# Fitting a minibinder to a Chloroflexota transcriptional repressor

A tryptophan, the only one in the target sequence, sits in a nonpolar patch bordered by arginines and glutamates. The target is a transcriptional repressor, or possibly one domain of it, from unclassified Chloroflexota.

Target sequence: MGAEAAANPTLAWRDVARLLRERGLRLTPQRRAVVVALSEFEGHVSAARLVERCLERDPDCVPSTVYRTLDLLEELGLVTHSHGADGHEEYHPAPTSPHAHLICRSCGARREANAAELGEFVAHLSREHGFLVDLSHLAVFGLCSRCAEG

Starting minibinder, 63 residues: REKYIEEMRALGVSEEEIEEHMRSLEELIERGELPPSNLLMHMKNYVELQRIFKEEDEREAAQ

Predicted structure:
Amino acid sequence: MGAEAAANPTLAWRDVARLLRERGLRLTPQRRAVVVALSEFEGHVSAARLVERCLERDPDCVPSTVYRTLDLLEELGLVTHSHGADGHEEYHPAPTSPHAHLICRSCGARREANAAELGEFVAHLSREHGFLVDLSHLAVFGLCSRCAEG
Amino acid sequence: REKYIEEMRALGVSEEEIEEHMRSLEELIERGELPPSNLLMHMKNYVELQRIFKEEDEREAAQ
């Protein structure tokens, strides 16, 4: 189960125009092209592949603009990078991955728990019951620390 | 598919741009980079991005 379901980056992208404006920058056509290209791939994609994609649509695309845009998006917290299996840098949108909700029955406070935080629980259910947990539809009801303390 | 095209037209996206995006998604599927089952989700994501871009253009014009 090492494959991550691709996050849906659309919600993260709603903030891109605002975050750029906060730094005195604009969503230029070149930056928009990179955002679109990122949204087309499922999961991780290399910067080289993104450059290829942009060139396929516009032969006048400047590769350095793609790299600078990726750096900017990472600075804004909208993408992250890692080394891929071949050692090249790969990019993906910041996690909007499925997550479970933790709900306080007393005050109604809500928290989110991701796959890493629930990994042992999910693995146990798979191993002991053959059950594949759907995190996006998982809600856990209990008491938050404030309410538990009284 | 027709719903996606109608939404794109309402946003003012050209027919050529719509076809180019559809072709690009089909190419990704052929290369194994996009699961065919996710095609509709990616079409909807593109519509949302175009909506975001249009709203930003309108905001800038109003300034």

All structures here are predicted, and every binding outcome is computed from them rather than measured. Each step makes one or more swaps in the parent sequence, the best binder so far.

## The two contacting helices

What do S24D and E27Y in helix 2, E33V in the loop and F53W in helix 3 do together?

Prediction: Computed binding goes down sharply. In the parent sequence, Ser24 hydrogen-bonds to target Glu40, Arg53 and Arg57, both glutamates pair with target arginines, and Phe53 rests against target Leu27, Arg32 and Val36. The variant cannot be placed reliably, and no single swap can be blamed.

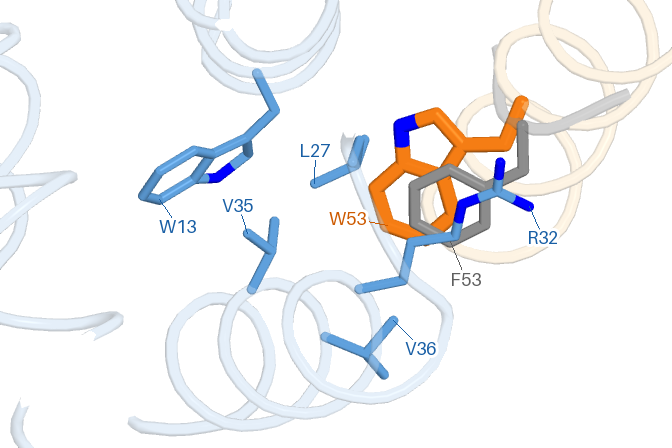
F53W near target Trp13, Leu27, Arg32 and Val36, with the old side chain gray, the new one orange and target residues blue. Throughout, dashed lines are the polar contacts of just the one model drawn; some don't hold up in repeat predictions, and the text doesn't count them.

How does the binder fare with E27Q and F53A?

Prediction: Predicted affinity is lower, and the binding geometry is uncertain. Glutamine lacks the charge that pairs with target Arg53, while alanine removes the ring lying against target Leu27 and Val36. Either loss could matter.

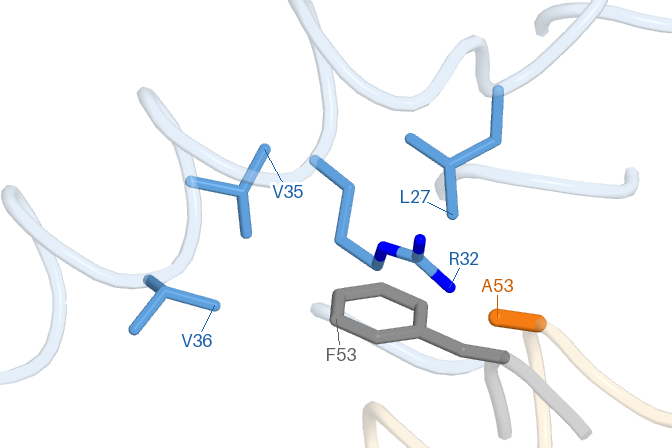
F53A beside target Leu27, Arg32, Val35 and Val36.

What follows from N45L and L49I in helix 3?

Prediction: The pair is predicted to be neutral and is not kept. Binder position 45 trades a hydrogen bond to target Thr10 for packing against Pro9, Thr10 and Ser39. Binder Ile49 keeps target Val35 but loses Trp13 and Val36, so gains and losses may cancel.

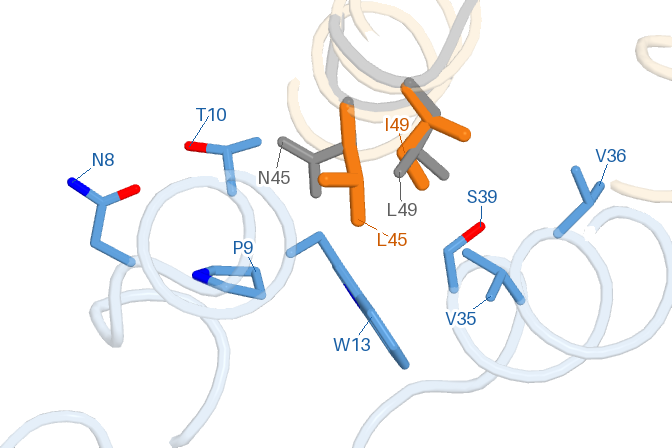
N45L and L49I with target Pro9, Thr10, Trp13, Val35 and Ser39.

What does D57W do, late in helix 3?

Prediction: It is predicted to be deleterious. Binder Asp57 forms a salt bridge with target Arg32, which uncharged tryptophan cannot reproduce. That loss is a plausible cause, although the variant has no dependable structure on the target.

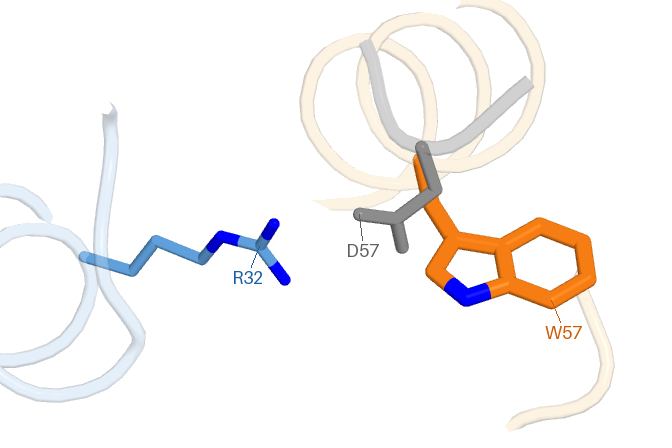
D57W next to target Arg32.

How does E20Q in helix 2 compare?

Prediction: Predicted affinity is higher, and the swap enters the parent sequence. Binder Glu20 only grazes target Arg57, whereas glutamine settles against it. Closer packing may explain the gain, since charge alone would favor glutamate.

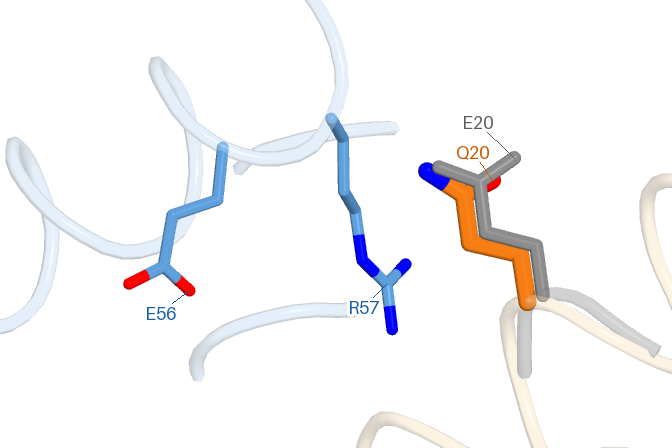
E20Q beside target Glu56 and Arg57.

What happens with L25I in helix 2 and E56R in helix 3?

Prediction: Computed binding drops steeply, leaving no reliable placement. Binder Leu25 makes only marginal contact with target Glu40, but binder Glu56 lies against target Ala17 and pairs with Arg21. An arginine there could be repelled, though the β-branched isoleucine might also strain its helix.

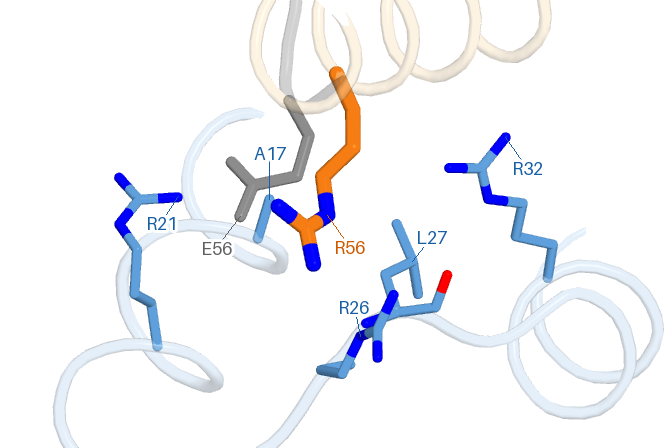
E56R among target Ala17, Arg21, Arg26 and Arg32.

## Helix 3 and the nonpolar patch

What does N45L do alone?

Prediction: Predicted affinity is lower. Binder Asn45 now just brushes target Asn8, Pro9 and Thr10, while leucine packs against Pro9, Thr10 and Ser39. That added contact does not explain the decline, though binder His42 also loses its packing with target Glu40.

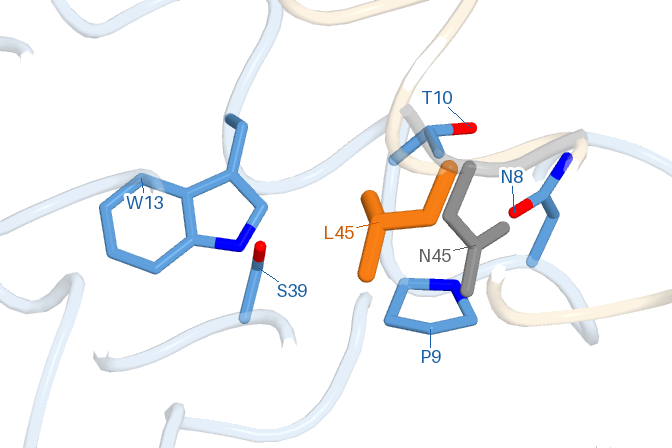
N45L near target Asn8, Pro9, Thr10 and Ser39.

And N45R at the same position?

Prediction: Computed binding holds steady, so the parent sequence stands. Arginine covers target Pro9, Thr10 and Ser39 and hydrogen-bonds to the Ser39 backbone. Binder Ile52 loses its packing with target Trp13, perhaps offsetting this.

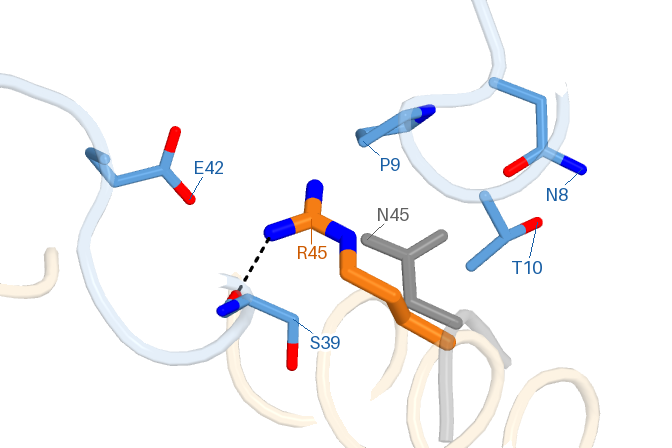
N45R with target Pro9, Thr10, Ser39 and Glu42.

What is the effect of adding a hydroxyl through F53Y?

Prediction: The swap is predicted to be deleterious. Tyrosine keeps the ring's contacts with target Leu27, Arg32 and Val36 and adds a hydrogen bond to the Arg32 backbone. These contacts do not account for the loss; partly burying a polar group may cost more than the bond returns.

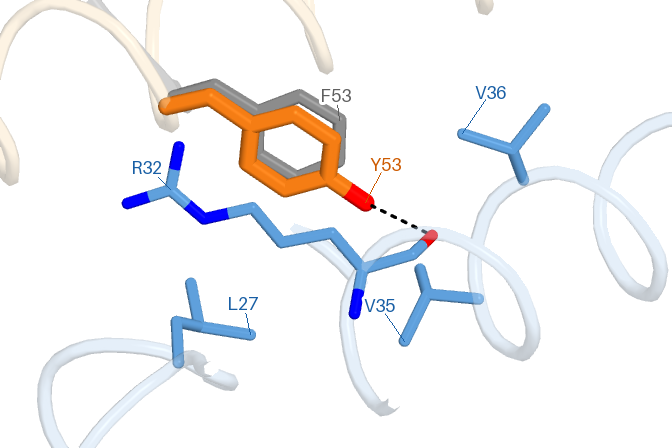
F53Y against target Leu27, Arg32, Val35 and Val36.

How do E27R, P35N, F53M and the C-terminal Q63Y combine?

Prediction: Predicted affinity is much lower. Binder Arg27 forfeits the salt bridge to target Arg53, and binder Met53 exchanges target Leu27 for Val35. Binder Asn35 makes a backbone hydrogen bond to target Glu42, while Tyr63 finds no lasting partner. The reversed charge and missing ring are both suspects.

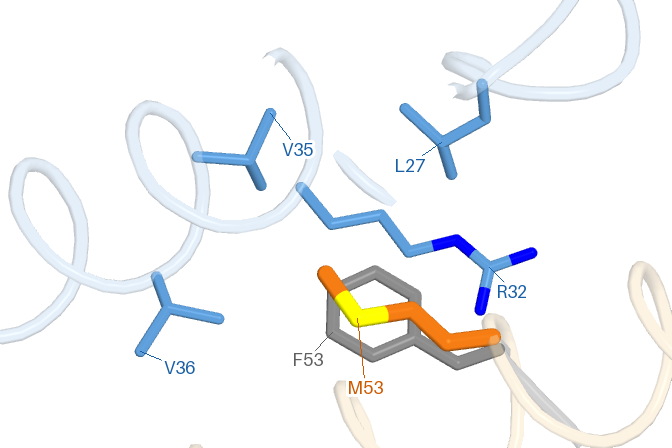
F53M beside target Leu27, Arg32, Val35 and Val36.

## The polar surface around the target's Glu40 to Glu42

What comes of L28N in helix 2 with H42K in helix 3?

Prediction: Computed binding goes up, and both swaps are carried forward. Binder Asn28 retains leucine's contact with target Phe41 and adds hydrogen bonds to Arg49, Arg53 and the Glu40 backbone. Binder Lys42 turns histidine's hydrogen bond with target Glu42 into a salt bridge and reaches the backbone of Phe41 as well as Ser39. This richer polar network probably helps, but neither swap is tested alone.

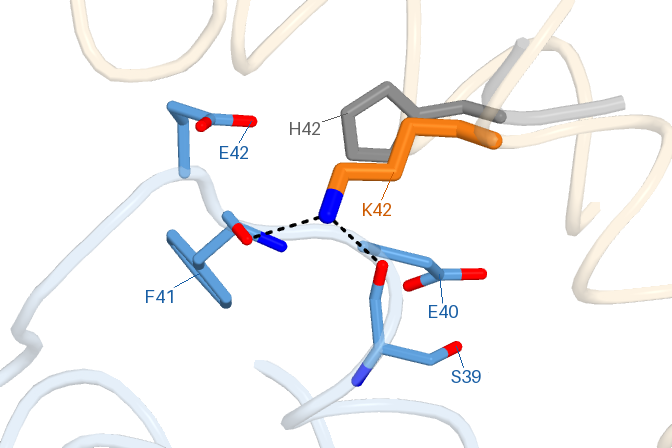
H42K with target Ser39, Glu40, Phe41 and Glu42.

What if E27D and I52V shorten a side chain in each contacting helix?

Prediction: Predicted affinity is about the same, and neither is kept. Aspartate preserves the salt bridges to target Arg49 and Arg53. Valine only skims target Arg14, where isoleucine packs, suggesting that this contact contributes little.

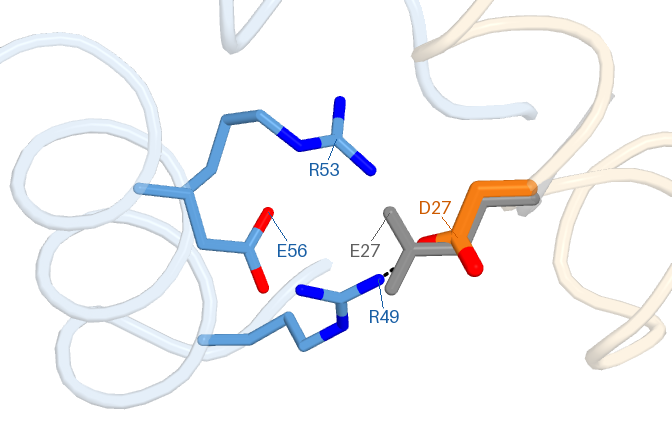
E27D near target Arg49, Arg53 and Glu56.

What results from P35R in the loop plus N45L, E55A and E60R in helix 3?

Prediction: The set is predicted to be beneficial, and all four join the parent sequence. Binder Arg35 adds a salt bridge and a backbone hydrogen bond to target Glu42, although binder Lys42 loses its own bridge. Binder Leu45 covers target Pro9, Thr10 and Ser39, and position 55 still lacks a steady partner. Binder Arg60 rests against target Arg26, replacing a salt bridge with like charges. Since N45L alone lowers computed binding in an earlier parent, P35R is a plausible but unproven contributor.

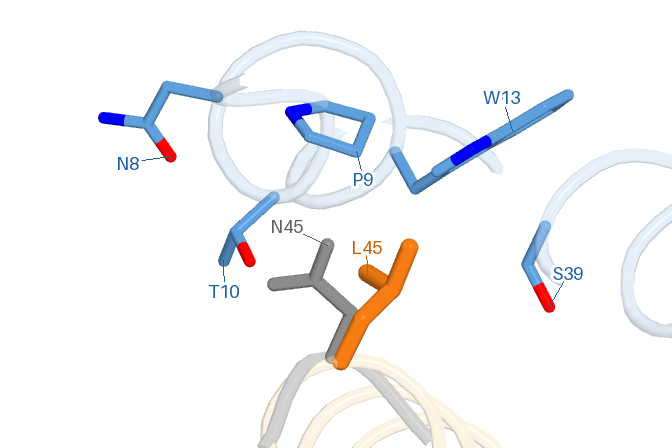
N45L among target Pro9, Thr10, Trp13 and Ser39.

How does the binder respond to E27D, N28D, R31P and E33K?

Prediction: Computed binding falls a long way, and the arrangement on the target is uncertain. All four original residues contact target Arg49. Lysine reverses the charge that pairs binder Glu33 with it, proline may distort helix 2, and aspartate at binder position 28 cannot donate asparagine's hydrogen bond to the target Glu40 backbone.

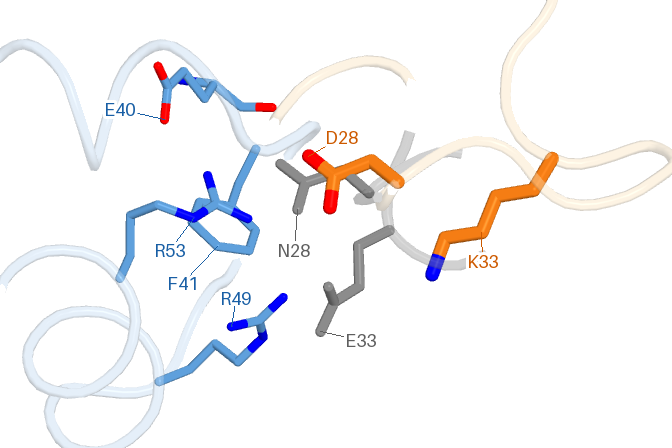
N28D and E33K laid onto the parent's pose, near target Glu40, Phe41, Arg49 and Arg53.

## The arginine pair and the valine pair

What do E27D and, in helix 3, L39R change?

Prediction: They are predicted to be neutral and are left behind. Binder Asp27 still pairs with target Arg49 and Arg53, and neither residue at binder position 39 engages the target consistently.

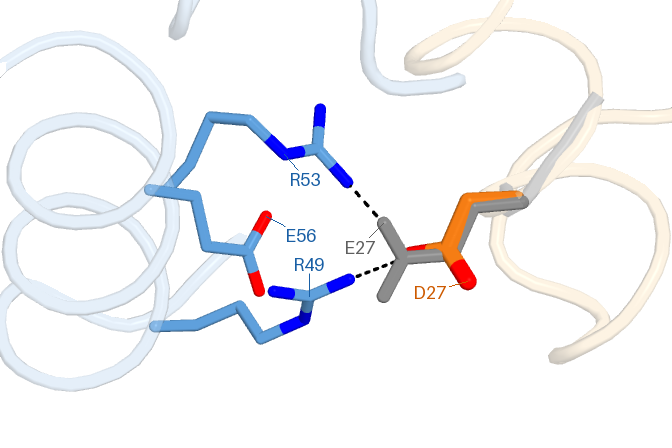
E27D beside target Arg49, Arg53 and Glu56.

How does L49I behave by itself?

Prediction: Computed binding hardly moves, and leucine stays. Isoleucine holds target Trp13 and Val35 but releases Val36, while binder Phe53 picks up target Val35. The patch seems to accept either aliphatic shape.

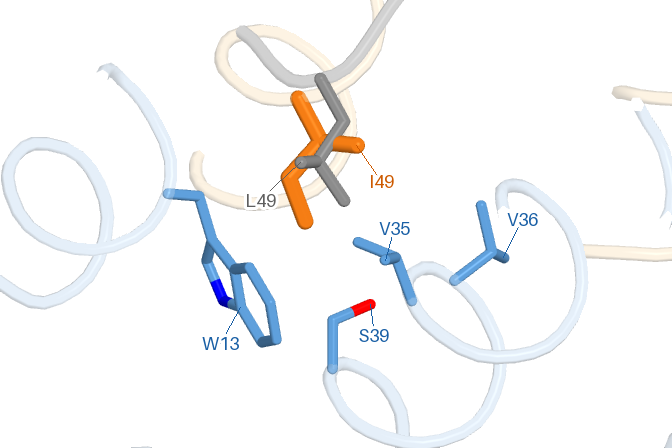
L49I against target Trp13, Val35, Val36 and Ser39.

What about E27D alone?

Prediction: Predicted affinity is essentially unchanged, so glutamate remains. Both salt bridges to target Arg49 and Arg53 persist, suggesting that charge matters more than length here.

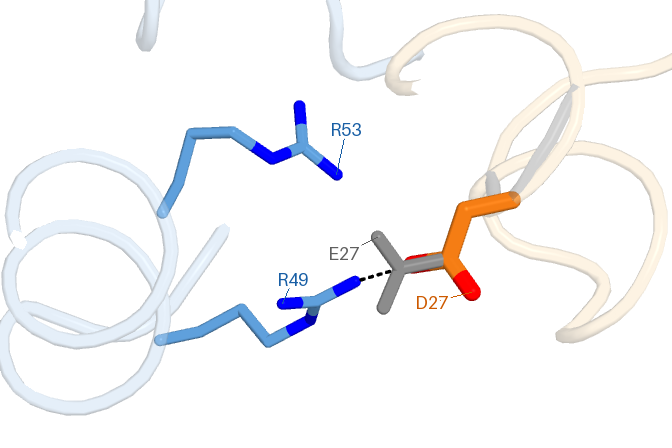
E27D with target Arg49 and Arg53, the old binder laid onto the new pose.

What do E33A and R35K in the loop do alongside L49I and E56L?

Prediction: The combination is predicted to be strongly deleterious. Binder positions 33, 35 and 56 lose their salt bridges to target Arg49, Glu42 and Arg21, respectively, and binder Glu27 loses its bridge to target Arg53. Binder Ile49 keeps only target Val35. New packing between binder Leu56 and target Leu27 apparently cannot compensate.

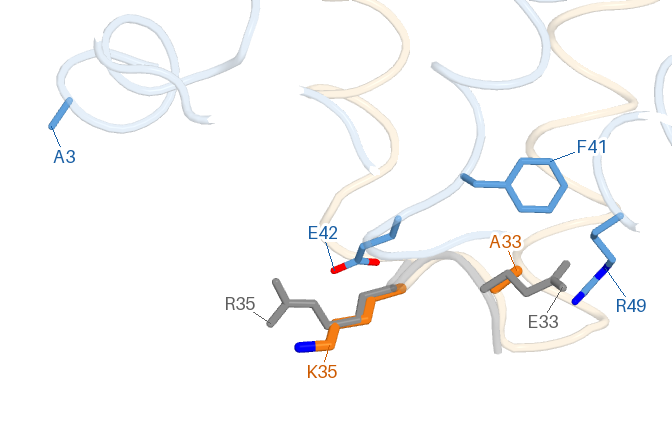
E33A and R35K near target Phe41, Glu42 and Arg49.

## The whole interface

The best design carries E20Q, L28N, P35R, H42K, N45L, E55A and E60R. Its interface is modelled with confidence, and its predicted affinity is far higher than the starting binder's.

Final sequence: REKYIEEMRALGVSEEEIEQHMRSLEENIERGELRPSNLLMKMKLYVELQRIFKAEDERRAAQ

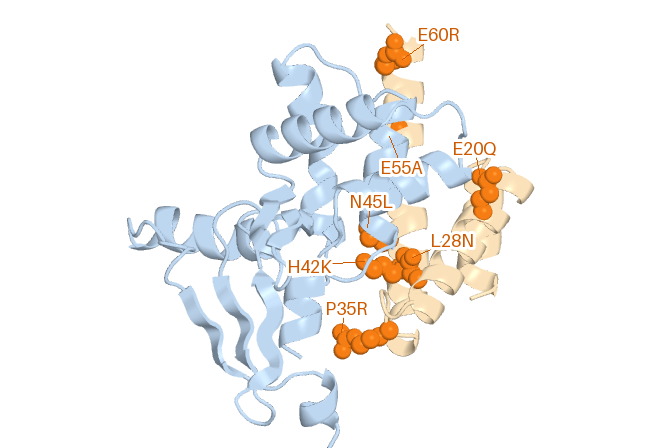
The final complex, with the target pale blue, the binder pale orange and side chains that differ from the start as orange spheres.

The predictions favor a nonpolar stripe on binder helix 3: leucine or isoleucine at 49 against target Trp13 and Val35, and phenylalanine at 53 against target Leu27, Arg32 and Val36. They also favor acidic binder residues facing target arginines, with 27 and 33 at the Arg49 and Arg53 pair, 56 at Arg21 and 57 at Arg32. Neutral glutamine is preferred to glutamate at binder position 20. Binder Asn28, Arg35 and Lys42 appear to suit target Glu40 to Glu42 as hydrogen-bond donors, though the evidence comes from grouped swaps.

For computed binding, the clearest things to avoid are tyrosine at binder position 53 and tryptophan at 57. Grouped swaps also argue, less directly, against other replacements for binder Phe53, proline in helix 2, and removing or reversing the negative charge at binder positions 27, 33 and 56.